A loop threonine lies in the middle of the site addressed here on a DUF3168 domain-containing protein from Bacillales, and the starting nanobody pairs with it backbone to backbone. All structures and outcomes are computed rather than measured, each effect resting on how a prediction model scores the interface.

Target sequence: MIQTAMAELQKGIYERLSTDTALAKKVTGVFDYIGEDQLHPYVTVNEPISLPYNTKQSFGEELSIVINSWSTYAGKKESYDILNHCLSALSKKIEMTGFVIKKVDVDTIQVIDDADSRIKHGILRMKYVIQNN

Starting nanobody: QVQLQESGGGLVQAGGSLRLSCAASGRTDIINVMGWFRQAPGKEREFVAAIRWSDGSTNYADSVKGRFTISRDNAKNTVYLQMNSLKPEDTAVYYCAAGLFLNSRSTFPYWGQGTQVTVSS

Computed backbone of the complex, before any changes:
């Protein structure tokens, strides 16, 4: 049976980050979507983007997902620190029912100024190759 | 498993003060933030204040800034809410809550049973 891992991956990433005690010391919260007026700094997790990655035996996907940091620190140091804490938290294995993670890559890391110039936006893009189990 | 026990509620005249306490027991190694929410009759529960254990950082609702002070005693796993210049609109059941994150919209998985605060005019 063919199933997408998008929901399980987002859930796994969210749970890994939102239960990580080291990250909790650095940010005020981890959210899977949040509007304005959040106490900085915080992290948000985007919905994944899926591309097929089939083998001969099973359906597979390459999932791209962005983890964002939002900081009001004058420089970019706090954003880099938060993204490093996110990387550390995500280095631990994510268990997903019905799927196997075959490969994990860091695609890109960058920190940019937001339209509100007091806000620094950290962007960590992760790539996961996942097969149906 | 975290258990939270509130104390210090009661009846007070407008302009008066009260101090709430909340003691945490059980698996306190899995929390890093304790705080207070309140719920008045017929209204939604609202955030009041929170403090981060690891560094003492605080977050206050706008409606209580300058009047309420949250503090901690890490040795006792206890947080305090000093409520000064109380107004009738502060009347509510005050709930202690605990979790990992300071943001008021973060999930707080652990809750006390609540303590009533009544401010008479």
């Amino acid at each position: 049976m063919i199933q997408t891992a998008m929901a399980e991956l987002q859930k796994g990433i969210y749970e890994r980050l939102s239960t990580d005690t080291a990250l909790a010391k650095k940010v005020t919260g981890v959210f899977d979507y949040i509007g304005e007026d959040q106490l900085h700094p915080y992290v948000t997790v985007n919905e994944p983007i899926s591309l097929p990655y089939n083998t001969k035996q099973s359906f597979g996907e390459e999932l791209s997902i962005v983890i964002n940091s939002w900081s009001t620190y004058a420089g970019k140091k706090e954003s880099y620190d938060i993204l490093n804490h996110c990387l550390s938290a995500l280095s631990k294995k994510i268990e997903m029912t019905g799927f196997v993670i075959k490969k994990v890559d860091v695609d890109t890391i960058q920190v940019i100024d937001d339209a509100d110039s007091r806000i620094k936006h950290g962007i960590l893009r992760m790539k996961y190759v996942i097969q149906n189990n | 498993q975290v258990q939270l026990q509130e104390s210090g509620g009661g009846l007070v005249q407008a302009g008066g003060s009260l101090r709430l306490s909340c003691a945490a027991s059980g698996r306190t190694d899995i929390i890093n933030v304790m705080g207070w929410f309140r719920q008045a009759p017929g209204k939604e529960r609202e955030f009041v204040a929170a403090i981060r254990w690891s560094d003492g950082s605080t977050n206050y609702a706008d409606s209580v800034k300058g009047r309420f002070t949250i503090s901690r005693d890490n040795a006792k796993n206890t947080v305090y809410l000093q409520m000064n210049s109380l107004k009738p609109e502060d009347t509510a059941v005050y709930y202690c809550a605990a979790g990992l994150f300071l943001n008021s919209r973060s999930t707080f998985p652990y809750w006390g049973q609540g303590t009533q605060v009544t401010v008479s005019s």

Numbering runs sequentially along each chain, not by an antibody scheme. The threonine is target T28, and its partners are L102 and N103 in the binder's CDR3. In the same loop, binder F101 rests on target S18, A24 and V27 through V30, and binder L100 on target T19 and A24. From CDR2, binder R52 hydrogen-bonds to the backbone of target V27, while binder S54 and N59 meet target K25 and L39, respectively.

The first variant is N103D+S106Q. Besides its backbone pairing, binder N103 lies against target T28 and F31 and hydrogen-bonds to Q38; binder S106 only grazes target T28, G29 and F31. The variant scores above the start and becomes the running best. D103 gives up only the Q38 bond, Q106 settles on target G29 and F31 and bonds to the V30 backbone, and binder R105 gains a bond to the target E36 backbone. Glutamine probably spans a gap that serine cannot, although the two changes are not separated.

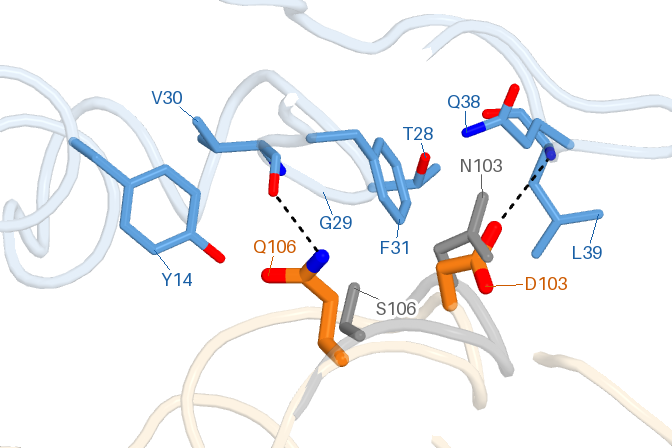
N103D+S106Q near target T28, V30, F31 and Q38, with old side chains gray, new ones orange and target residues blue. Throughout, dashed lines are the polar contacts of just the one model drawn; a bond that most other predictions lack is treated as absent in the text.

N32E+V33T alters CDR1, where binder N32 brushes target A24 and K25 and binder V33 has no lasting contact. By the model, this variant is far less likely to bind than the running best, and it is dropped. No reliable pose is predicted, and the sparse contacts of the old residues do not explain so large a loss.

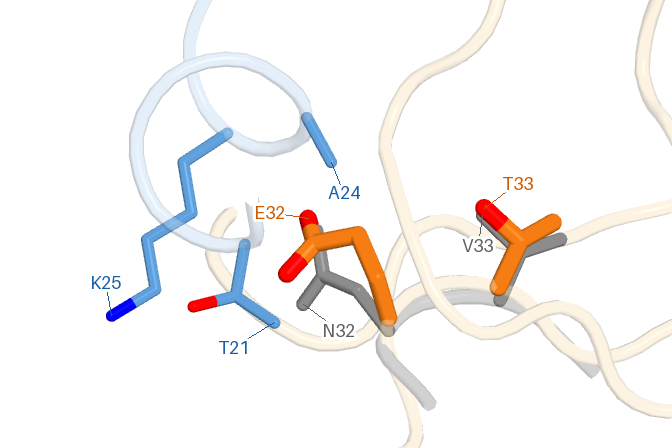
N32E+V33T laid onto the earlier design's pose, near target T21, A24 and K25.

I31T+N32E+V33T repeats that pair and also replaces binder I31, which makes no stable contact. It scores above the running best, and all three changes are carried forward. E32 now lies against target K25, plausibly helped by their opposite charges. Binder D29 meets target T21, and binder R52 adds contact with target K25 and a bond to the A24 backbone. Only I31T distinguishes this variant from the previous one, yet neither new threonine steadily touches the target, so its effect may be indirect, through the shape of CDR1.

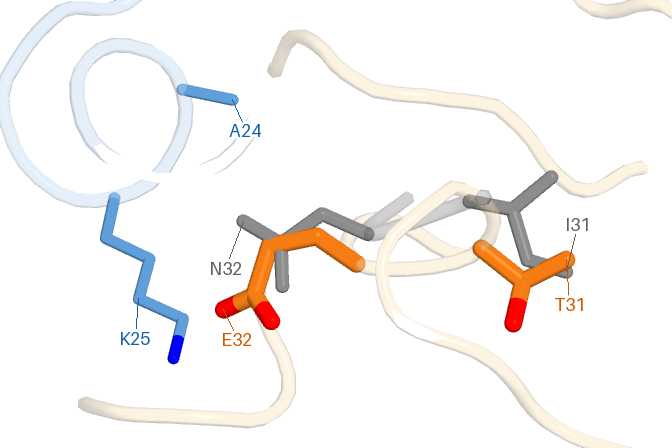
I31T+N32E shown with target A24 and K25.

D29L+F101V+D103A replaces the binder residues resting on target T21, on the patch around A24 and V27, and on T28 and F31, respectively. The result falls far below the running best, and the model cannot place the binder with confidence. Valine and alanine offer less surface than the CDR3 residues they replace, a likely cost, but D29L may contribute too.

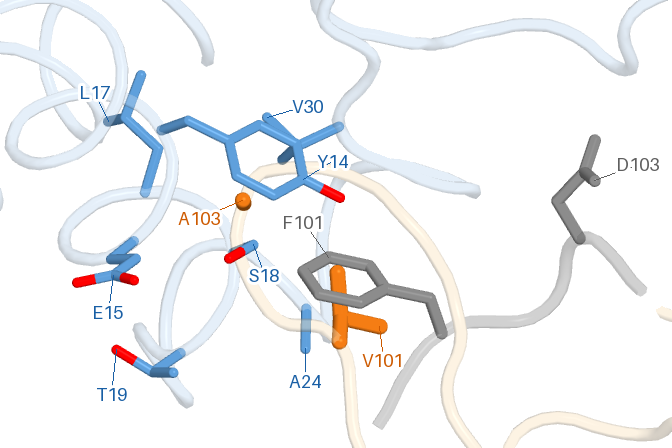
F101V+D103A on the earlier design's pose, with target S18, T19, A24 and V30.

In F101L+Q106R, the changes fall on the same phenylalanine and on the glutamine that contacts target G29 and the V30 backbone. Binding is predicted to be much less likely than for the running best, and the pose is uncertain. Leucine is hydrophobic but lacks a broad, flat ring, and arginine may be too long to reproduce the glutamine's hydrogen bond.

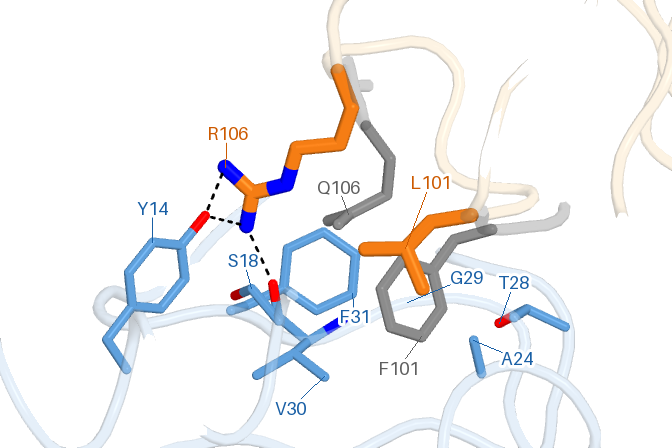
F101L+Q106R among target S18, A24, G29, V30 and F31.

L100I+L102T exchanges the flanking leucines, of which binder L100 covers target T19, T21 and A24, and binder L102 pairs with target T28 and touches L39. This variant scores far below the running best and has no dependable pose. Both new side chains branch at the beta carbon, which could crowd a backbone that must approach the target closely.

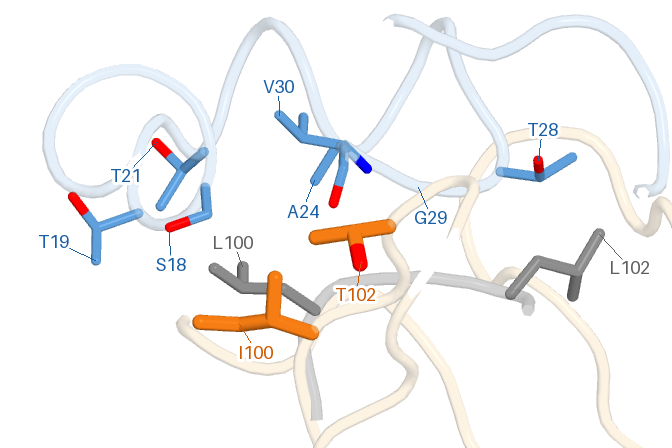
L100I+L102T overlaid on the earlier pose, beside target T19, T21, A24 and T28.

D55P+L100P puts prolines at binder D55, a CDR2 residue without steady contact, and at the leucine over target T19, T21 and A24. The model finds it far less likely to bind than the running best and settles on no clear placement. Proline restricts the backbone and removes its amide hydrogen, so either loop may be distorted.

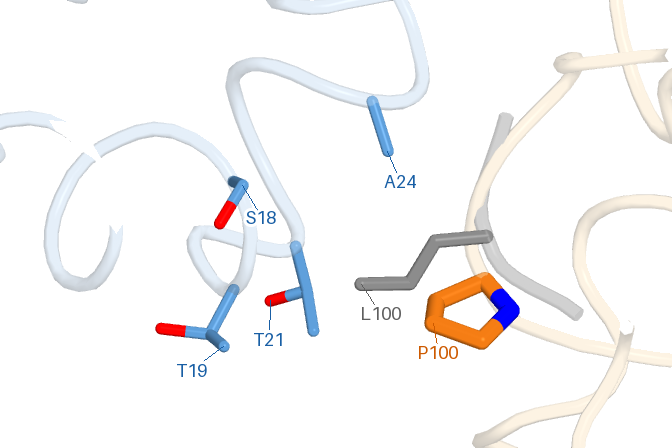
L100P on the earlier pose, facing target S18, T19, T21 and A24.

S54N+F101Y enlarges binder S54, which skims target K25, and adds a hydroxyl to the ring seated among target S18, A24 and V27 through V30. It scores far below the running best, without a trustworthy pose. The ring's seat may have no room or partner for a hydroxyl, though an effect of S54N cannot be excluded.

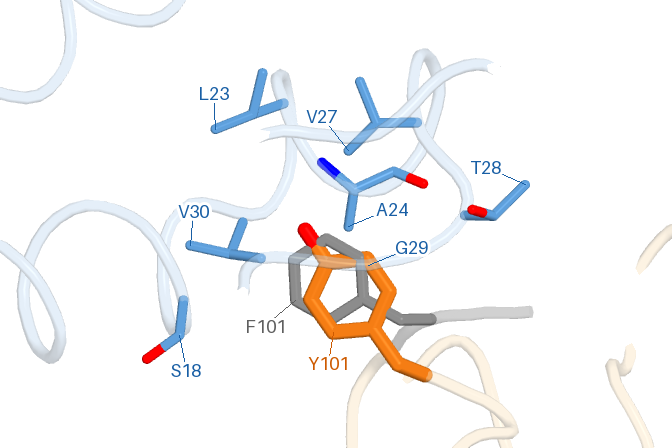
F101Y with target S18, A24, V27 and V30.

L100R+L102F returns to the leucines, one on target T19, T21 and A24 and the other on T28 and L39. Compared with the running best, binding is much less likely by the model, which yields no reliable complex. A long charged side chain and a bulky ring probably fit poorly where leucines sit closely against the target.

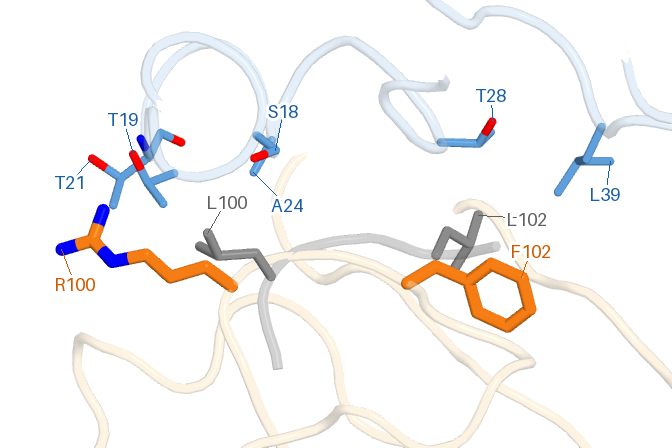
L100R+L102F placed on the earlier pose, near target T19, A24, T28 and L39.

I30L+S57R involves binder I30, in marginal contact with target T21, and binder S57, which has no steady partner. The variant scores above the running best and takes its place. L30 remains marginal, whereas R57 hydrogen-bonds to the backbone of target H40. Binder Q106 regains target F31, and binder L102 loses target L39. The arginine's reach is the likelier source of the gain, but neither change is tested alone.

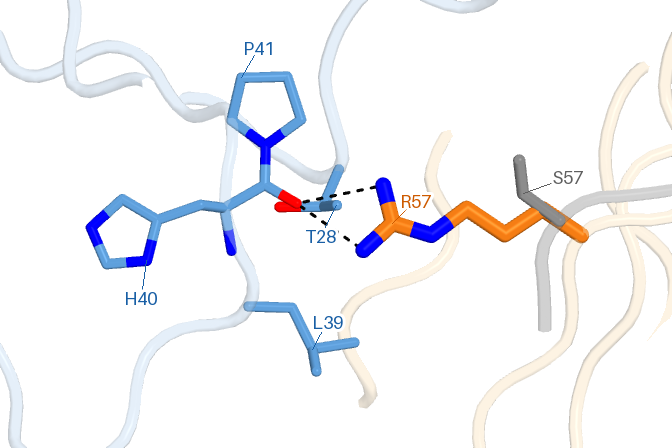
S57R beside target L39, H40 and P41.

R57N+Q106F replaces that arginine, bonded to target H40, along with the glutamine that lies on target G29 and F31 and bonds to V30. It lands far below the running best. N57 makes no steady contact, and F106 covers target G29, V30 and F31 without the hydrogen bond. Binder R105 also loses its bond to target E36, and binder D103 its packing against target T28. Nonpolar contact appears to be a poor substitute for bonds to the target backbone.

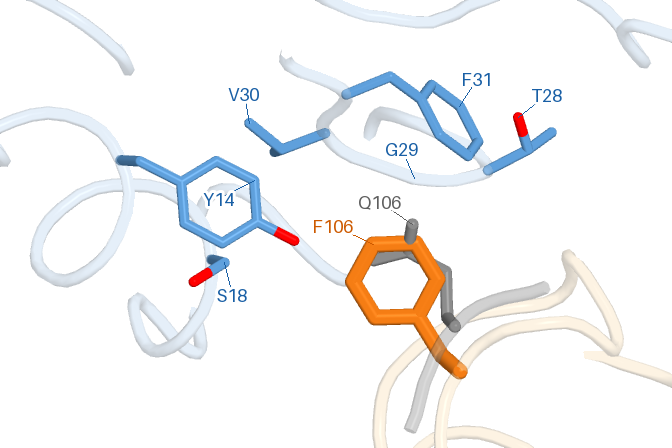
Q106F next to target G29, V30 and F31.

D29H+D103Q removes two binder acids, one on target T21 and the other on target T28 and F31. By the model, the variant is far less likely to bind than the running best. Yet H29 keeps its contact, and Q103 adds hydrogen bonds to target T28 and the L39 backbone. Meanwhile binder L100 loses target T21, and binder R105 trades its bond to target E36 for contacts with F31 and Y33. These shifts may outweigh the gains, but the contacts do not clearly explain the result.

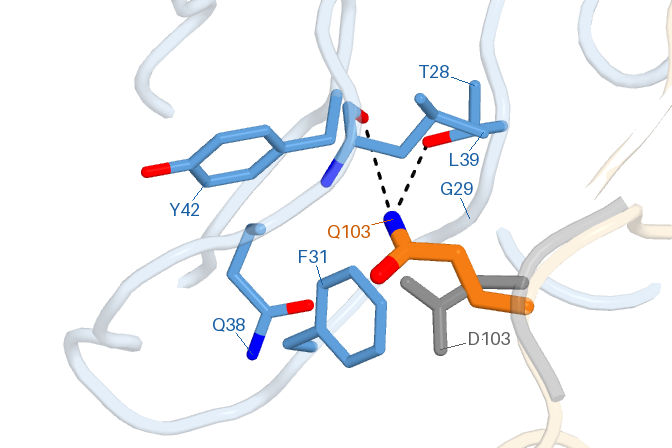
D103Q with target T28, F31, Q38 and L39.

E32N+R57S+Q106S restores the starting residues at positions that now engage target K25, H40 and G29 through F31. This combination scores far below the running best. N32 only grazes target K25, S57 has no steady contact, S106 merely brushes target T28, and binder R105 no longer bonds to target E36. The shorter side chains seem unable to reach their partners, which supports the longer ones as a group.

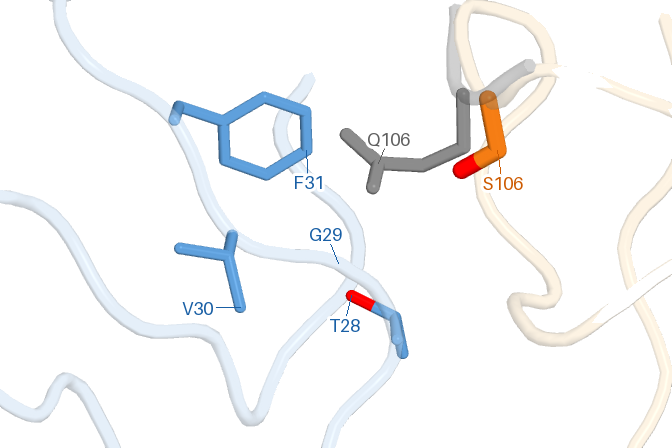
Q106S near target T28, G29, V30 and F31.

L100I+F101H+R105K alters the leucine and phenylalanine that share target A24, plus the arginine that bonds to the target E36 backbone and rests on Q38. Predicted binding is much less likely than for the running best. I100 keeps only target T19, H101 loses target V27 and V30, and K105 makes only glancing contacts, although binder L102 recovers target L39. Each replacement resembles the original but engages less of the target, so the loss is plausibly shared.

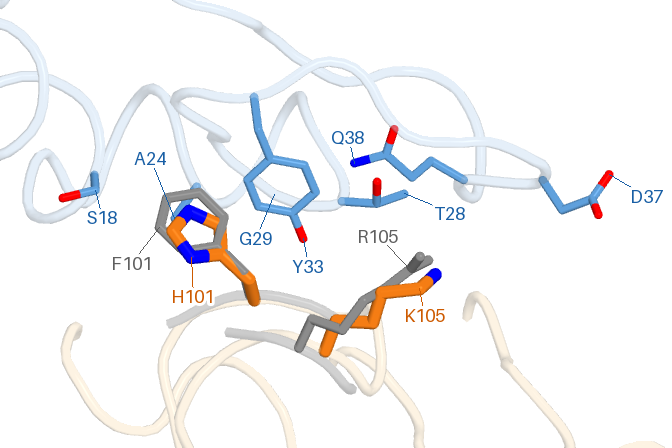
F101H+R105K with target S18, A24, T28, Y33 and Q38.

L102E+Q106G changes the leucine paired with target T28 and the glutamine spanning target G29 through F31. The variant scores far below the running best, and its placement is uncertain. Glycine has no side chain to bond to target V30 and may loosen CDR3, while glutamate could bring an unpaired charge into the interface.

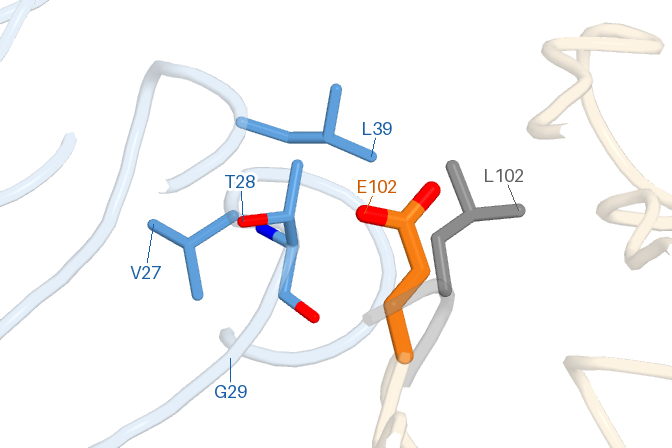
L102E on the earlier pose, beside target V27, T28, G29 and L39.

D29S+F101R+R105W substitutes the binder's contact with target T21, its central ring, and its link to target E36 and Q38. The model rates it far less likely to bind than the running best and gives no convincing pose. Burying a charge in the phenylalanine's seat is probably costly, and tryptophan lacks arginine's flexible reach.

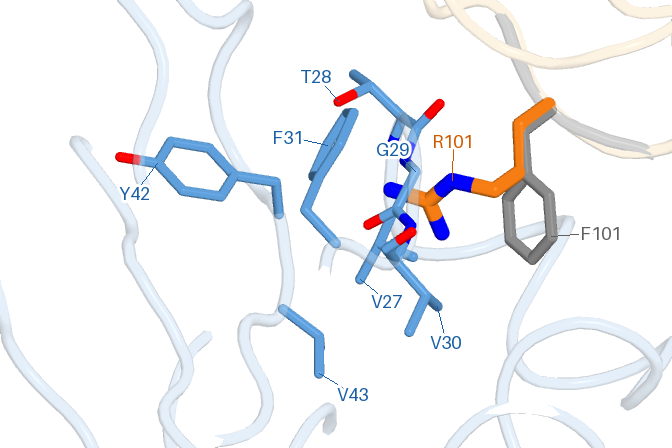
F101R laid onto the earlier pose, among target V27, T28, G29, V30 and F31.

R57S+L100F+R105N shortens the arginines bonded to the backbones of target H40 and E36 and enlarges the leucine on target T19, T21 and A24. It scores far below the running best, with no well-defined complex. Serine and asparagine are probably too short to keep those bonds, so the cost of the larger ring cannot be judged separately.

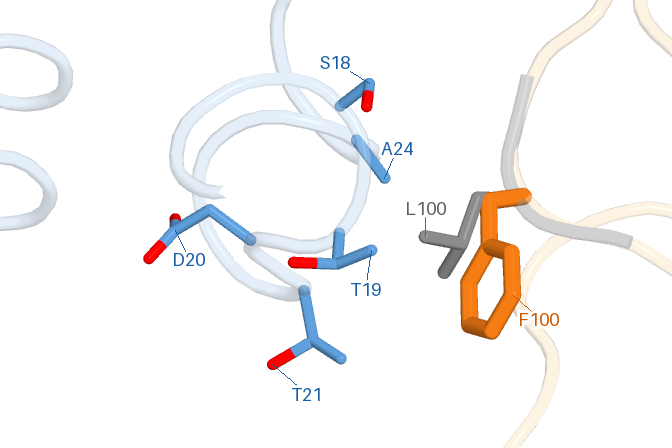
L100F on the earlier pose, near target T19, T21 and A24.

R52T+L102N replaces binder R52, which bonds to the backbones of target A24 and V27 and lies along K25, and binder L102, the partner of target T28. By the model, it is much less likely to bind than the running best, and no pose is reliable. Threonine is unlikely to bridge the same backbone groups, and asparagine offers less nonpolar surface than leucine.

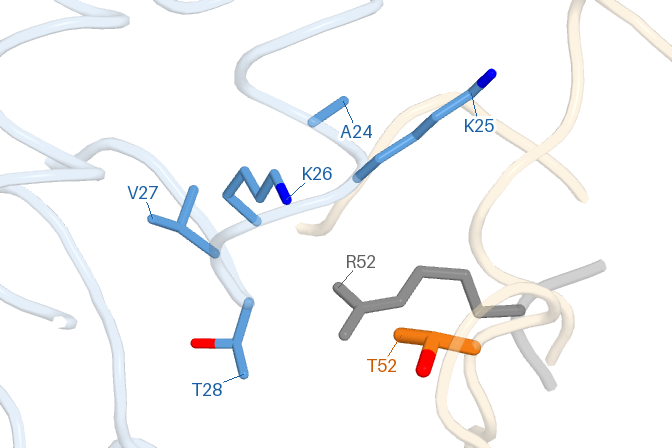
R52T with target A24, K25, V27 and T28.

The best design overall carries I30L+I31T+N32E+V33T+S57R+N103D+S106Q. It scores far above the starting nanobody, and its interface is predicted with confidence.

Final sequence: QVQLQESGGGLVQAGGSLRLSCAASGRTDLTETMGWFRQAPGKEREFVAAIRWSDGRTNYADSVKGRFTISRDNAKNTVYLQMNSLKPEDTAVYYCAAGLFLDSRQTFPYWGQGTQVTVSS

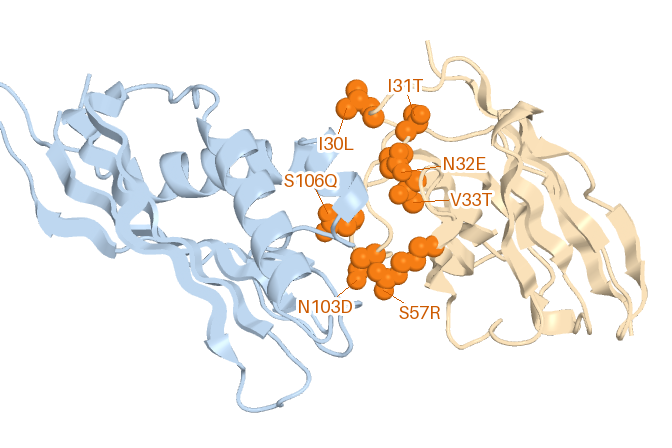
The whole final complex, with the target pale blue, the binder pale orange and side chains that differ from the start as orange spheres.

The predictions favor a binder whose CDR3 pairs its backbone with target T28 through L102 and D103, seats a phenylalanine at 101 among target S18, A24 and V27 through V30, and lays a leucine at 100 over target T19, T21 and A24. Around this core they favor long polar side chains that reach the target's backbone: binder R52 to target A24 and V27, binder R57 to target H40, binder R105 to target E36, and binder Q106 to target V30. In CDR1, a glutamate at 32 facing target K25, tested with threonine at 33, is favored only when binder position 31 is also threonine.

Because changes come in groups, the cautions about single positions are inferences. The predictions argue against replacing binder L100, F101 or L102, even with close relatives, against shortening the arginines or the glutamine that reach the backbone, and against trading their hydrogen bonds for hydrophobic bulk.